Designing a minibinder against a DUF7666 domain-containing protein

The target is a bacterial DUF7666 domain-containing protein.

Target sequence: MIAYKGFSPGMVCREYQFRMGINVTDKANCRENGFHCAEDPLDCLTYYSDMDCAEYYIVEAGGDIDEDDVDSKIACTHLNIIKRLTVEEFFLHGLAYIVDHPKRNWNSKVQKGKGKACNGYVLVRGIDPAASGELNDILAFAKEDHATGNIIQVALTRVDGQKVLPGRWYGVDLKERQVSLI

Starting binder sequence: MKEVTLYIKIRVPSLSDALQVIERLFAILNVGHHFLDHDEEGNYLIIIEFYSEDFDVGDLIRDQRHILPDGAEVTIREEDDDGNIKIESLTF

A model of the two together, with the target as the first chain:
């Protein structure tokens, strides 16, 4: 099962030192013991929200797997650490999760309709999503089809101060929106 | 420094397949970018914008053509600081 996991620098989580490849433990009960990861990448931000001080990885959960019905968290006895993600890659995978599961309950970190970046990012989902941020913020967009609720378009950019300007509003086409329309 | 825009038109079954192509391109380019995807009859347009100083993007894309679906159409637009524009088109 492909999932995502955040770490402190050096692949440390709850004082456990992980390594690239397979990590093994005896038991897995969700929120009690075992290795924890998330099917929704954005759930990594619950405990690893400071992206300057966190590492995000693609992982594969295996062995004994336990899931709960509340969120995308997974407990497992075998955790294969596959690849470190850049922040941009991490949000591309966050968008991909939304595209693949458009009918699931929205992650609390997804903004509806429009939003300003906070803590380095904003991910906006809606019929005509709009986002704004400051220099170096990530703007991520998922446009819904109004009839089906499926995602029909995505975009990802970083506010670079050249192509995408701080304090300005952008849509999923990455074109600036006029203040009077937002 | 020059501003590079890649316009990549592909035909894939889903938006998720288009995102996988974008992820592969990002792994090679490793740059800040934005992209736009639109779904009309299985056609997707990927747009990647970034600044480059030292490499030929056309040669890089040719060397990595296996990451693109068959029939992919790539347009590479480069604009330098003087406003000179160079456009190159590739078909796979």
């Amino acid at each position: 099962m492909i999932a995502y996991k955040g770490f402190s620098p050096g692949m440390v989580c709850r004082e456990y030192q992980f390594r690239m490849g397979i990590n093994v433990t005896d038991k897995a009960n969700c929120r009690e013991n075992g290795f924890h990861c998330a099917e929704d990448p954005l759930d990594c931000l619950t405990y690893y929200s400071d992206m300057d001080c966190a590492e995000y990885y693609i992982v594969e959960a295996g062995g004994d797997i336990d899931e709960d019905d509340v969120d995308s968290k997974i407990a497992c006895t075998h955790l294969n650490i596959i690849k470190r993600l850049t922040v941009e890659e991490f949000f591309l995978h966050g968008l991909a999760y939304i595209v693949d599961h458009p009918k699931r309950n929205w992650n609390s970190k997804v903004q509806k309709g429009k939003g300003k970046a906070c803590n380095g990012y904003v991910l906006v989902r809606g019929i005509d999503p709009a986002a704004s941020g400051e220099l170096n913020d990530i703007l991520a967009f998922a446009k819904e089809d109004h009839a089906t609720g499926n995602i029909i378009q995505v975009a990802l950019t970083r506010v670079d101060g050249q192509k995408v300007l701080p304090g300005r509003w952008y849509g999923v086409d990455l074109k600036e929106r006029q203040v009077s329309l937002i | 420094m020059k501003e590079v825009t890649l316009y990549i038109k592909i035909r894939v079954p889903s938006l998720s397949d288009a995102l996988q192509v974008i992820e592969r391109l990002f792994a090679i380019l490793n740059v800040g970018h934005h992209f736009l995807d639109h779904d009309e009859e299985g056609n997707y347009l990927i747009i990647i914008e970034f600044y480059s100083e030292d490499f030929d993007v056309g040669d890089l894309i040719r060397d990595q053509r296996h990451i693109l679906p068959d029939g992919a159409e790539v347009t590479i637009r480069e604009e330098d600081d003087d406003g000179n524009i160079k456009i190159e088109s590739l078909t796979f």

Every structure and effect described here is a computed prediction, and none rests on a binding measurement.

Q: The binder's helix residue Phe26 lies against target Thr86, Glu88 and Glu89, and its strand residue Glu49 forms a salt bridge with target Lys163. What does Phe26Ala + Glu49Ser do?

A: The modelled interaction gets weaker, so the start remains the parent sequence, the one each mutant is made from and compared with. This mutant cannot be placed reliably on the target. Losing the ring, the charge or both may be responsible.

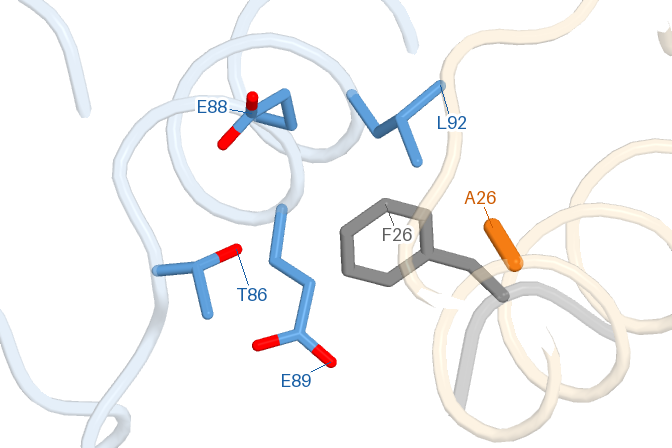
Phe26Ala laid onto the earlier pose near target Thr86, Glu88, Glu89 and Leu92, with the old side chain gray, the new one orange and target residues blue. These views use one predicted model apiece and draw its polar contacts as dashes; some don't hold up in repeat predictions, and the text doesn't count them.

Q: His34, on the binder's second strand, only grazes target Leu156 and Leu174, while Glu49 pairs with target Lys163. How does His34Val + Glu49Asp fare?

A: It is predicted to be highly advantageous and becomes the parent sequence. Val34 rests against target Leu156 and their backbones share a hydrogen bond, while Asp49 keeps the salt bridge. Valine favors strands and may help the chains pair, though neither replacement is tested alone.

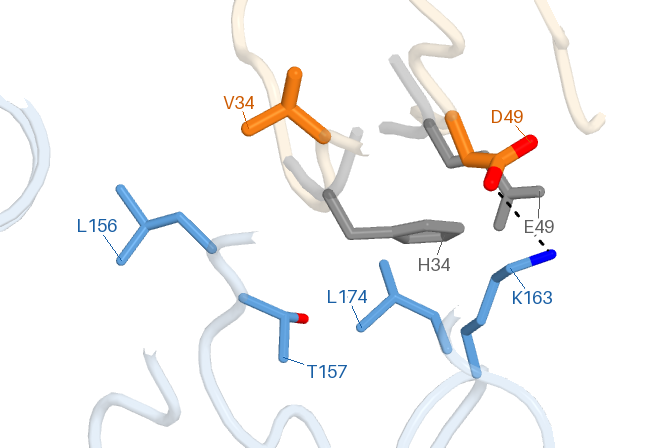
His34Val + Glu49Asp with target Leu156, Thr157, Lys163 and Leu174.

Q: Binder Phe26 now touches target Glu88, Glu89 and Leu156. Binder His33 hydrogen-bonds to target Thr157 and Asp160, and Asp49 pairs with target Lys163. What follows from Phe26Asn + His33Arg + Asp49Gln?

A: The modelled interaction gets much weaker, and no dependable pose emerges. An aromatic ring and a negative charge disappear together, so the cause cannot be pinned on one replacement.

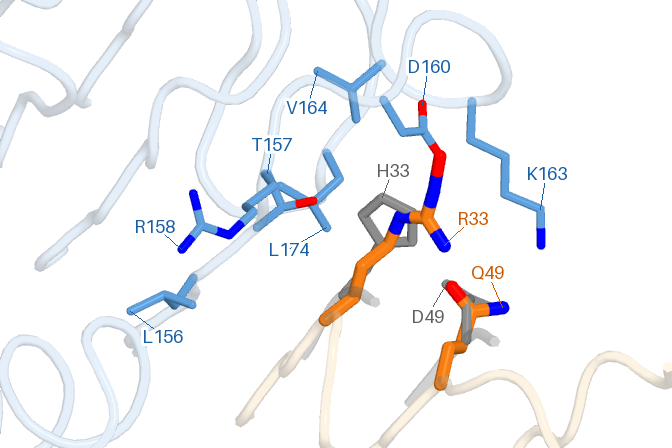
His33Arg + Asp49Gln near target Thr157, Asp160 and Lys163.

Q: What if Phe26Arg alone replaces the ring lying on target Glu88, Glu89 and Leu156?

A: This is predicted to be severely damaging, and the binder's placement becomes uncertain. Arginine might seem suited to the glutamates, but the site probably needs a flat, nonpolar surface against their carbon atoms and the leucine.

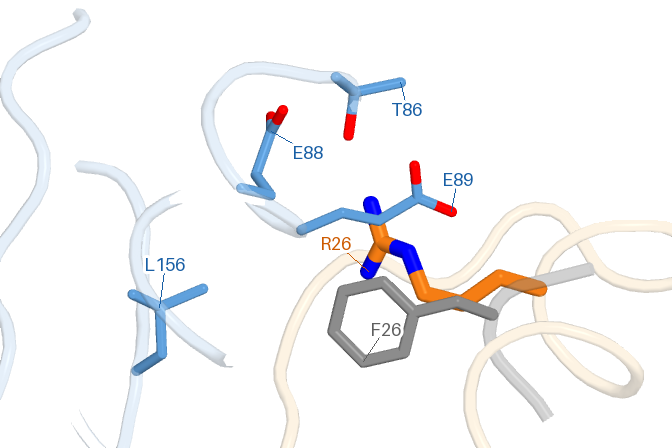
Phe26Arg with target Thr86, Glu88, Glu89 and Leu156.

Q: Binder Ile22 touches target Leu92, His33 bonds to target Thr157 and Asp160, and Leu36 meets target Val154 through both backbone and side chain. How does Ile22Trp + His33Arg + Leu36Trp turn out?

A: The modelled interaction gets far weaker, leaving no trustworthy pose to inspect. The bulky tryptophans may crowd sites that fit smaller side chains.

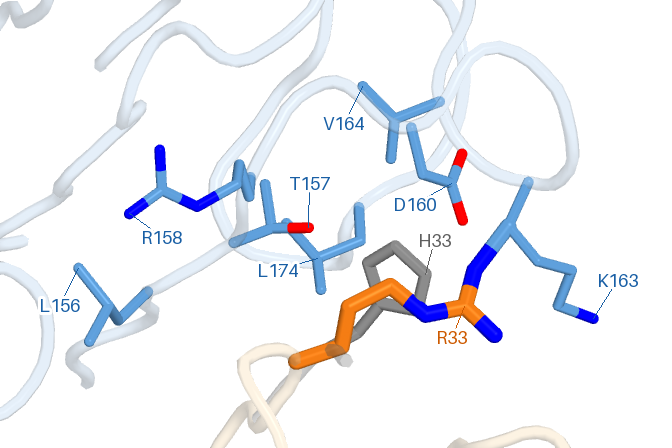
His33Arg among target Thr157, Asp160, Lys163 and Val164.

Q: Leu15, in the binder's helix, rests on target Val99. What is the effect of Leu15Phe?

A: It is predicted to be tolerated, with no real gain, and is not carried forward. The ring keeps target Val99 and also reaches Val154, suggesting that this nonpolar patch accepts either side chain.

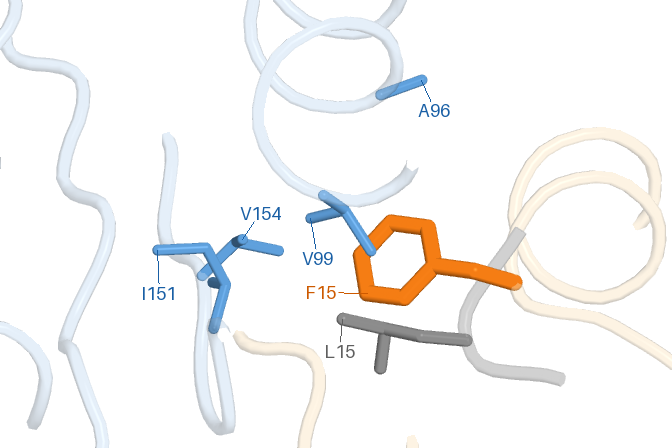
Leu15Phe with target Ala96, Val99, Ile151 and Val154.

Q: Binder Glu3, on the first strand, forms a salt bridge with target Lys163, and Leu36 pairs backbones with target Val154. What comes of Glu3Asp + Leu36Pro?

A: The modelled interaction gets much weaker. Asp3 keeps the salt bridge, and Pro36 still touches target Val154 but loses the backbone hydrogen bond. Binder Val34 also loses its packing against target Leu156. Proline has no amide hydrogen to donate and probably disrupts the strand pairing.

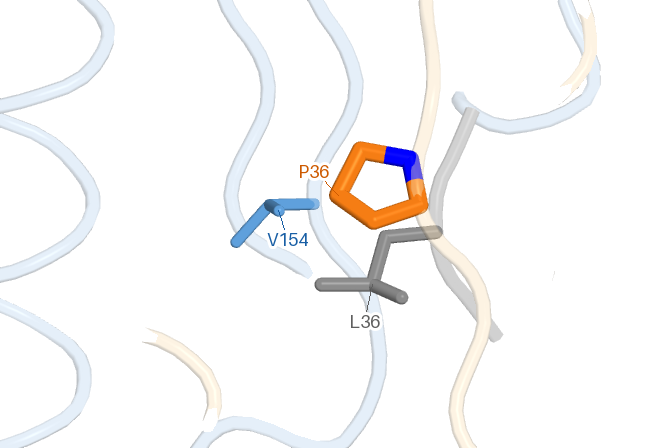
Leu36Pro beside target Val154.

Q: Binder Phe26 covers target Glu88 and Glu89, and both it and Val34 touch target Leu156. What does Phe26Gly + Val34Ala do?

A: The pair is predicted to be very damaging, and no reliable complex is found. Both replacements remove nonpolar surface, and glycine may also loosen the helix.

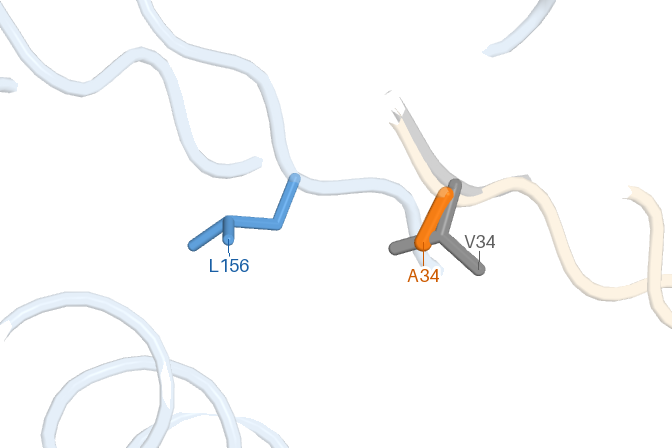
Val34Ala beside target Leu156.

Q: Gly32, on the binder's second strand, makes only faint contact with target Thr157 and Arg158. How does Gly32Phe fare?

A: The modelled interaction gets stronger, and this mutant becomes the parent sequence. Phe32 forms a backbone hydrogen bond with target Arg158 and lies against target Lys163, Val164 and Leu174. Replacing a flexible glycine probably extends the strand pairing and buries more surface.

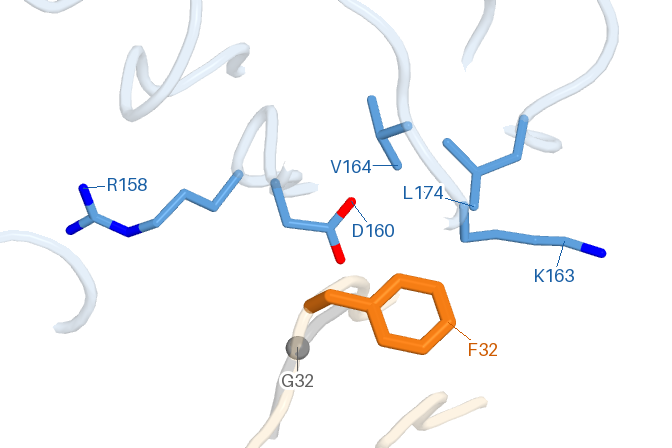
Gly32Phe with target Arg158, Lys163, Val164 and Leu174.

Q: Binder Glu23 now forms a salt bridge with target Lys83 and a hydrogen bond with target His93, though it sits near the target's like-charged Glu89. Binder His33 bonds to target Thr157 and Val172, and Asp49 has no lasting partner. What about Glu23Leu + His33Arg + Asp49Glu?

A: The combination is predicted to be tolerated, and the parent sequence stays. In a shifted pose, Leu23 touches target Leu92 and His93, while Arg33 and Glu49 form salt bridges with target Asp160 and Lys163, respectively. These may offset the lost polar contacts.

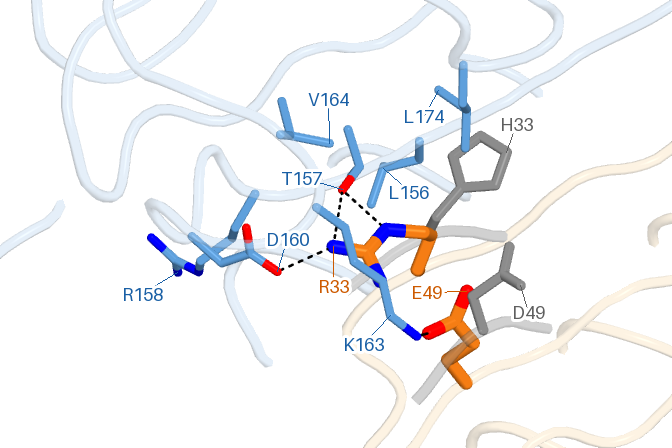
His33Arg + Asp49Glu near target Thr157, Asp160 and Lys163.

Q: Besides its bonds to target Thr157 and the Val172 backbone, binder His33 touches target Leu174. What does His33Arg do by itself?

A: The modelled interaction is essentially unchanged, and the mutant is set aside. Arg33 keeps target Thr157 and Leu174 and gains a salt bridge with target Asp160. It also loses the bond to target Val172 and approaches the target's positive Lys163, so the effects plausibly cancel.

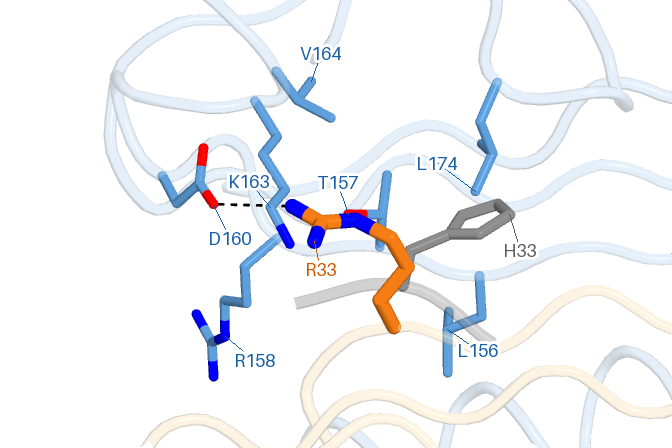
His33Arg with target Thr157, Asp160, Lys163 and Leu174.

Q: And Glu23Leu alone, replacing the helix residue that bonds to target Lys83 and His93?

A: It is predicted to be damaging. Leu23 settles against target Leu92 and His93, but the pose shifts and binder Phe32 loses its backbone bond to target Arg158. The new packing apparently does not repay the lost polar contacts.

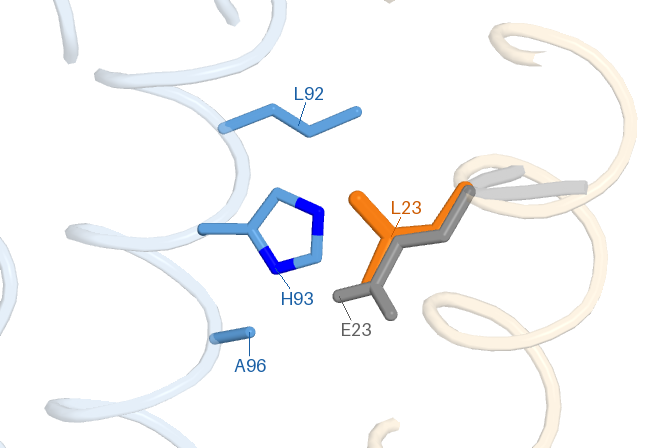
Glu23Leu near target Leu92, His93 and Ala96, with the old binder laid onto the new pose.

Q: Binder Leu19 only brushes target Leu92 and Ala96, a helical turn from Glu23 and its bonds to target Lys83 and His93. How does Leu19Met + Glu23Leu turn out?

A: The modelled interaction gets weaker. Met19 reaches target Leu92, Leu95, Ala96, Val99 and Val154, while Leu23 again trades polar bonds for packing. Glu23Leu is unfavorable alone, which makes it the likelier cause.

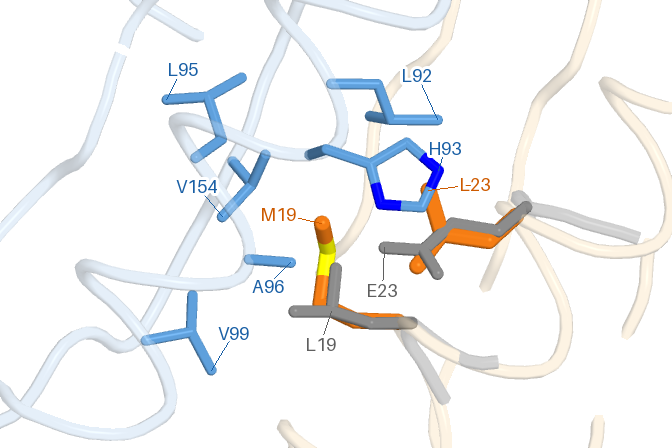
Leu19Met + Glu23Leu near target Leu92, His93, Leu95 and Val99, with the old binder laid onto the new pose.

Q: Binder Leu36 lies on target Val154, and Tyr51, on the third strand, hydrogen-bonds to target Asp160 and the Lys163 backbone. What follows from Leu36Ser + Tyr51Glu?

A: This mutant is predicted to be damaging. Ser36 keeps the backbone pairing and adds hydrogen bonds to target Gln153 and Val154, but the nonpolar contact is gone. Glu51 finds no steady partner and may be repelled by target Asp160. Either change could explain the result.

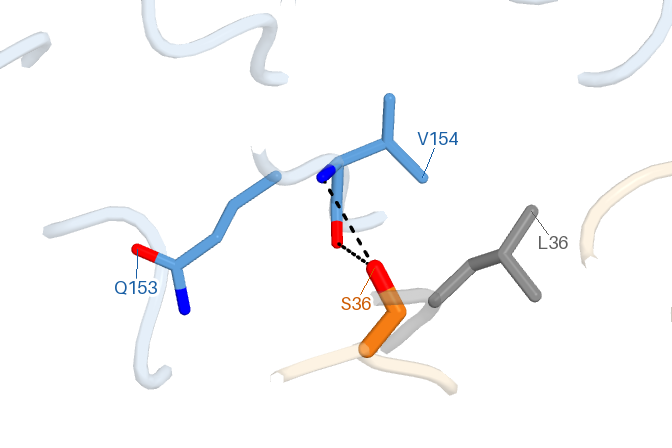
Leu36Ser with target Gln153 and Val154.

Q: Binder Phe35 rests on target Gln153 and Val172, and Glu23 bonds to target Lys83 and His93. What is the effect of Glu23Leu + Phe35Trp?

A: The modelled interaction gets weaker. The pose shifts, Leu23 meets target Leu92 and His93, and Trp35 touches target Asp173 instead of the old ring's partners. Since Glu23Leu carries its own cost, the tryptophan's share is unclear.

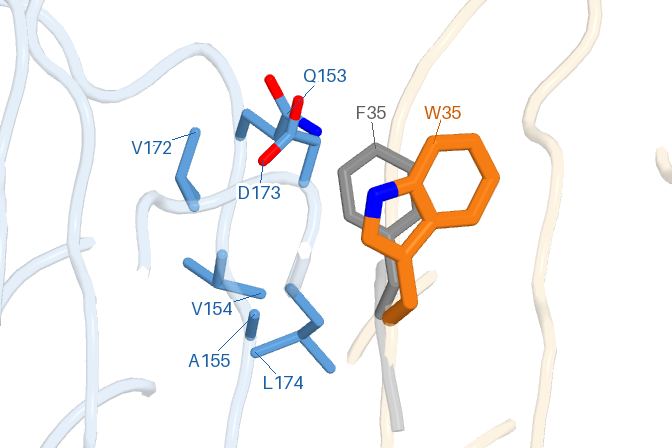
Phe35Trp with target Gln153, Val172 and Asp173.

Q: Binder Leu19 and Ile22 both just reach target Leu92, and His33 bonds to target Thr157 and Val172. How does Leu19Met + Ile22Val + His33Arg fare?

A: It is predicted to be advantageous and becomes the parent sequence. In a shifted pose, Met19 spans target Leu92, Leu95, Ala96, Val99 and Val154, Val22 sits against target Leu92, and Arg33 pairs with target Asp160. His33Arg alone changes little, so a better fit of the helix to this nonpolar patch is a plausible reason, though no single replacement can be credited.

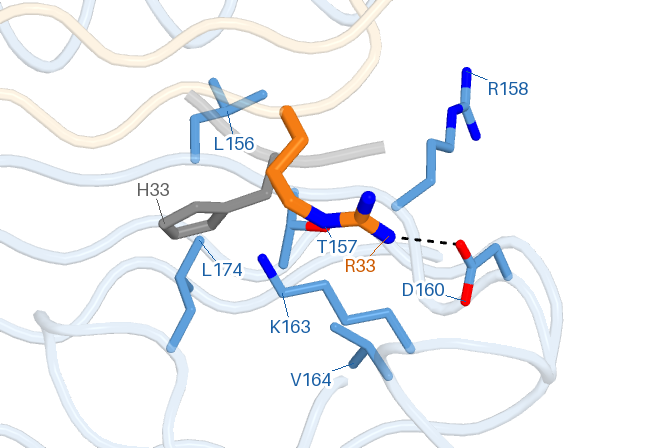
His33Arg near target Thr157, Asp160, Lys163 and Leu174.

This last mutant is the best design overall, with a modelled interaction far stronger than that of the start. It carries Leu19Met + Ile22Val + Gly32Phe + His33Arg + His34Val + Glu49Asp.

Final binder sequence: MKEVTLYIKIRVPSLSDAMQVVERLFAILNVFRVFLDHDEEGNYLIIIDFYSEDFDVGDLIRDQRHILPDGAEVTIREEDDDGNIKIESLTF

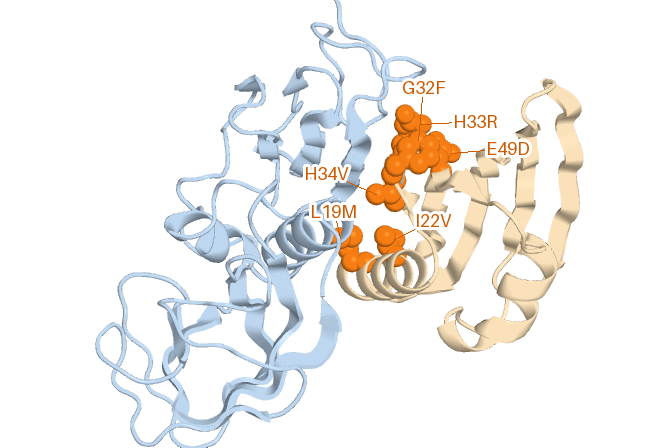
The final complex, with the target pale blue, the binder pale orange and side chains that differ from the start as orange spheres.

The predictions favor a binder that offers this target both a strand and a helix. On the strand, positions 32, 34 and 36 pair backbones with target Arg158, Leu156 and Val154, and do best with nonpolar side chains, here phenylalanine, valine and leucine. Position 33 accepts histidine or arginine, either of which bonds to target Thr157.

On the helix, the predictions favor nonpolar residues at 15, 19 and 22, facing the target's surface from Leu92 to Val99, along with glutamate at 23 and phenylalanine at 26. Every mutant lacking that phenylalanine fares worse, and leucine at 23 is tolerated only alongside His33Arg + Asp49Glu. Proline, serine or tryptophan at 36, tryptophan at 22 and alanine at 34 also look best avoided, although each is seen only together with other replacements.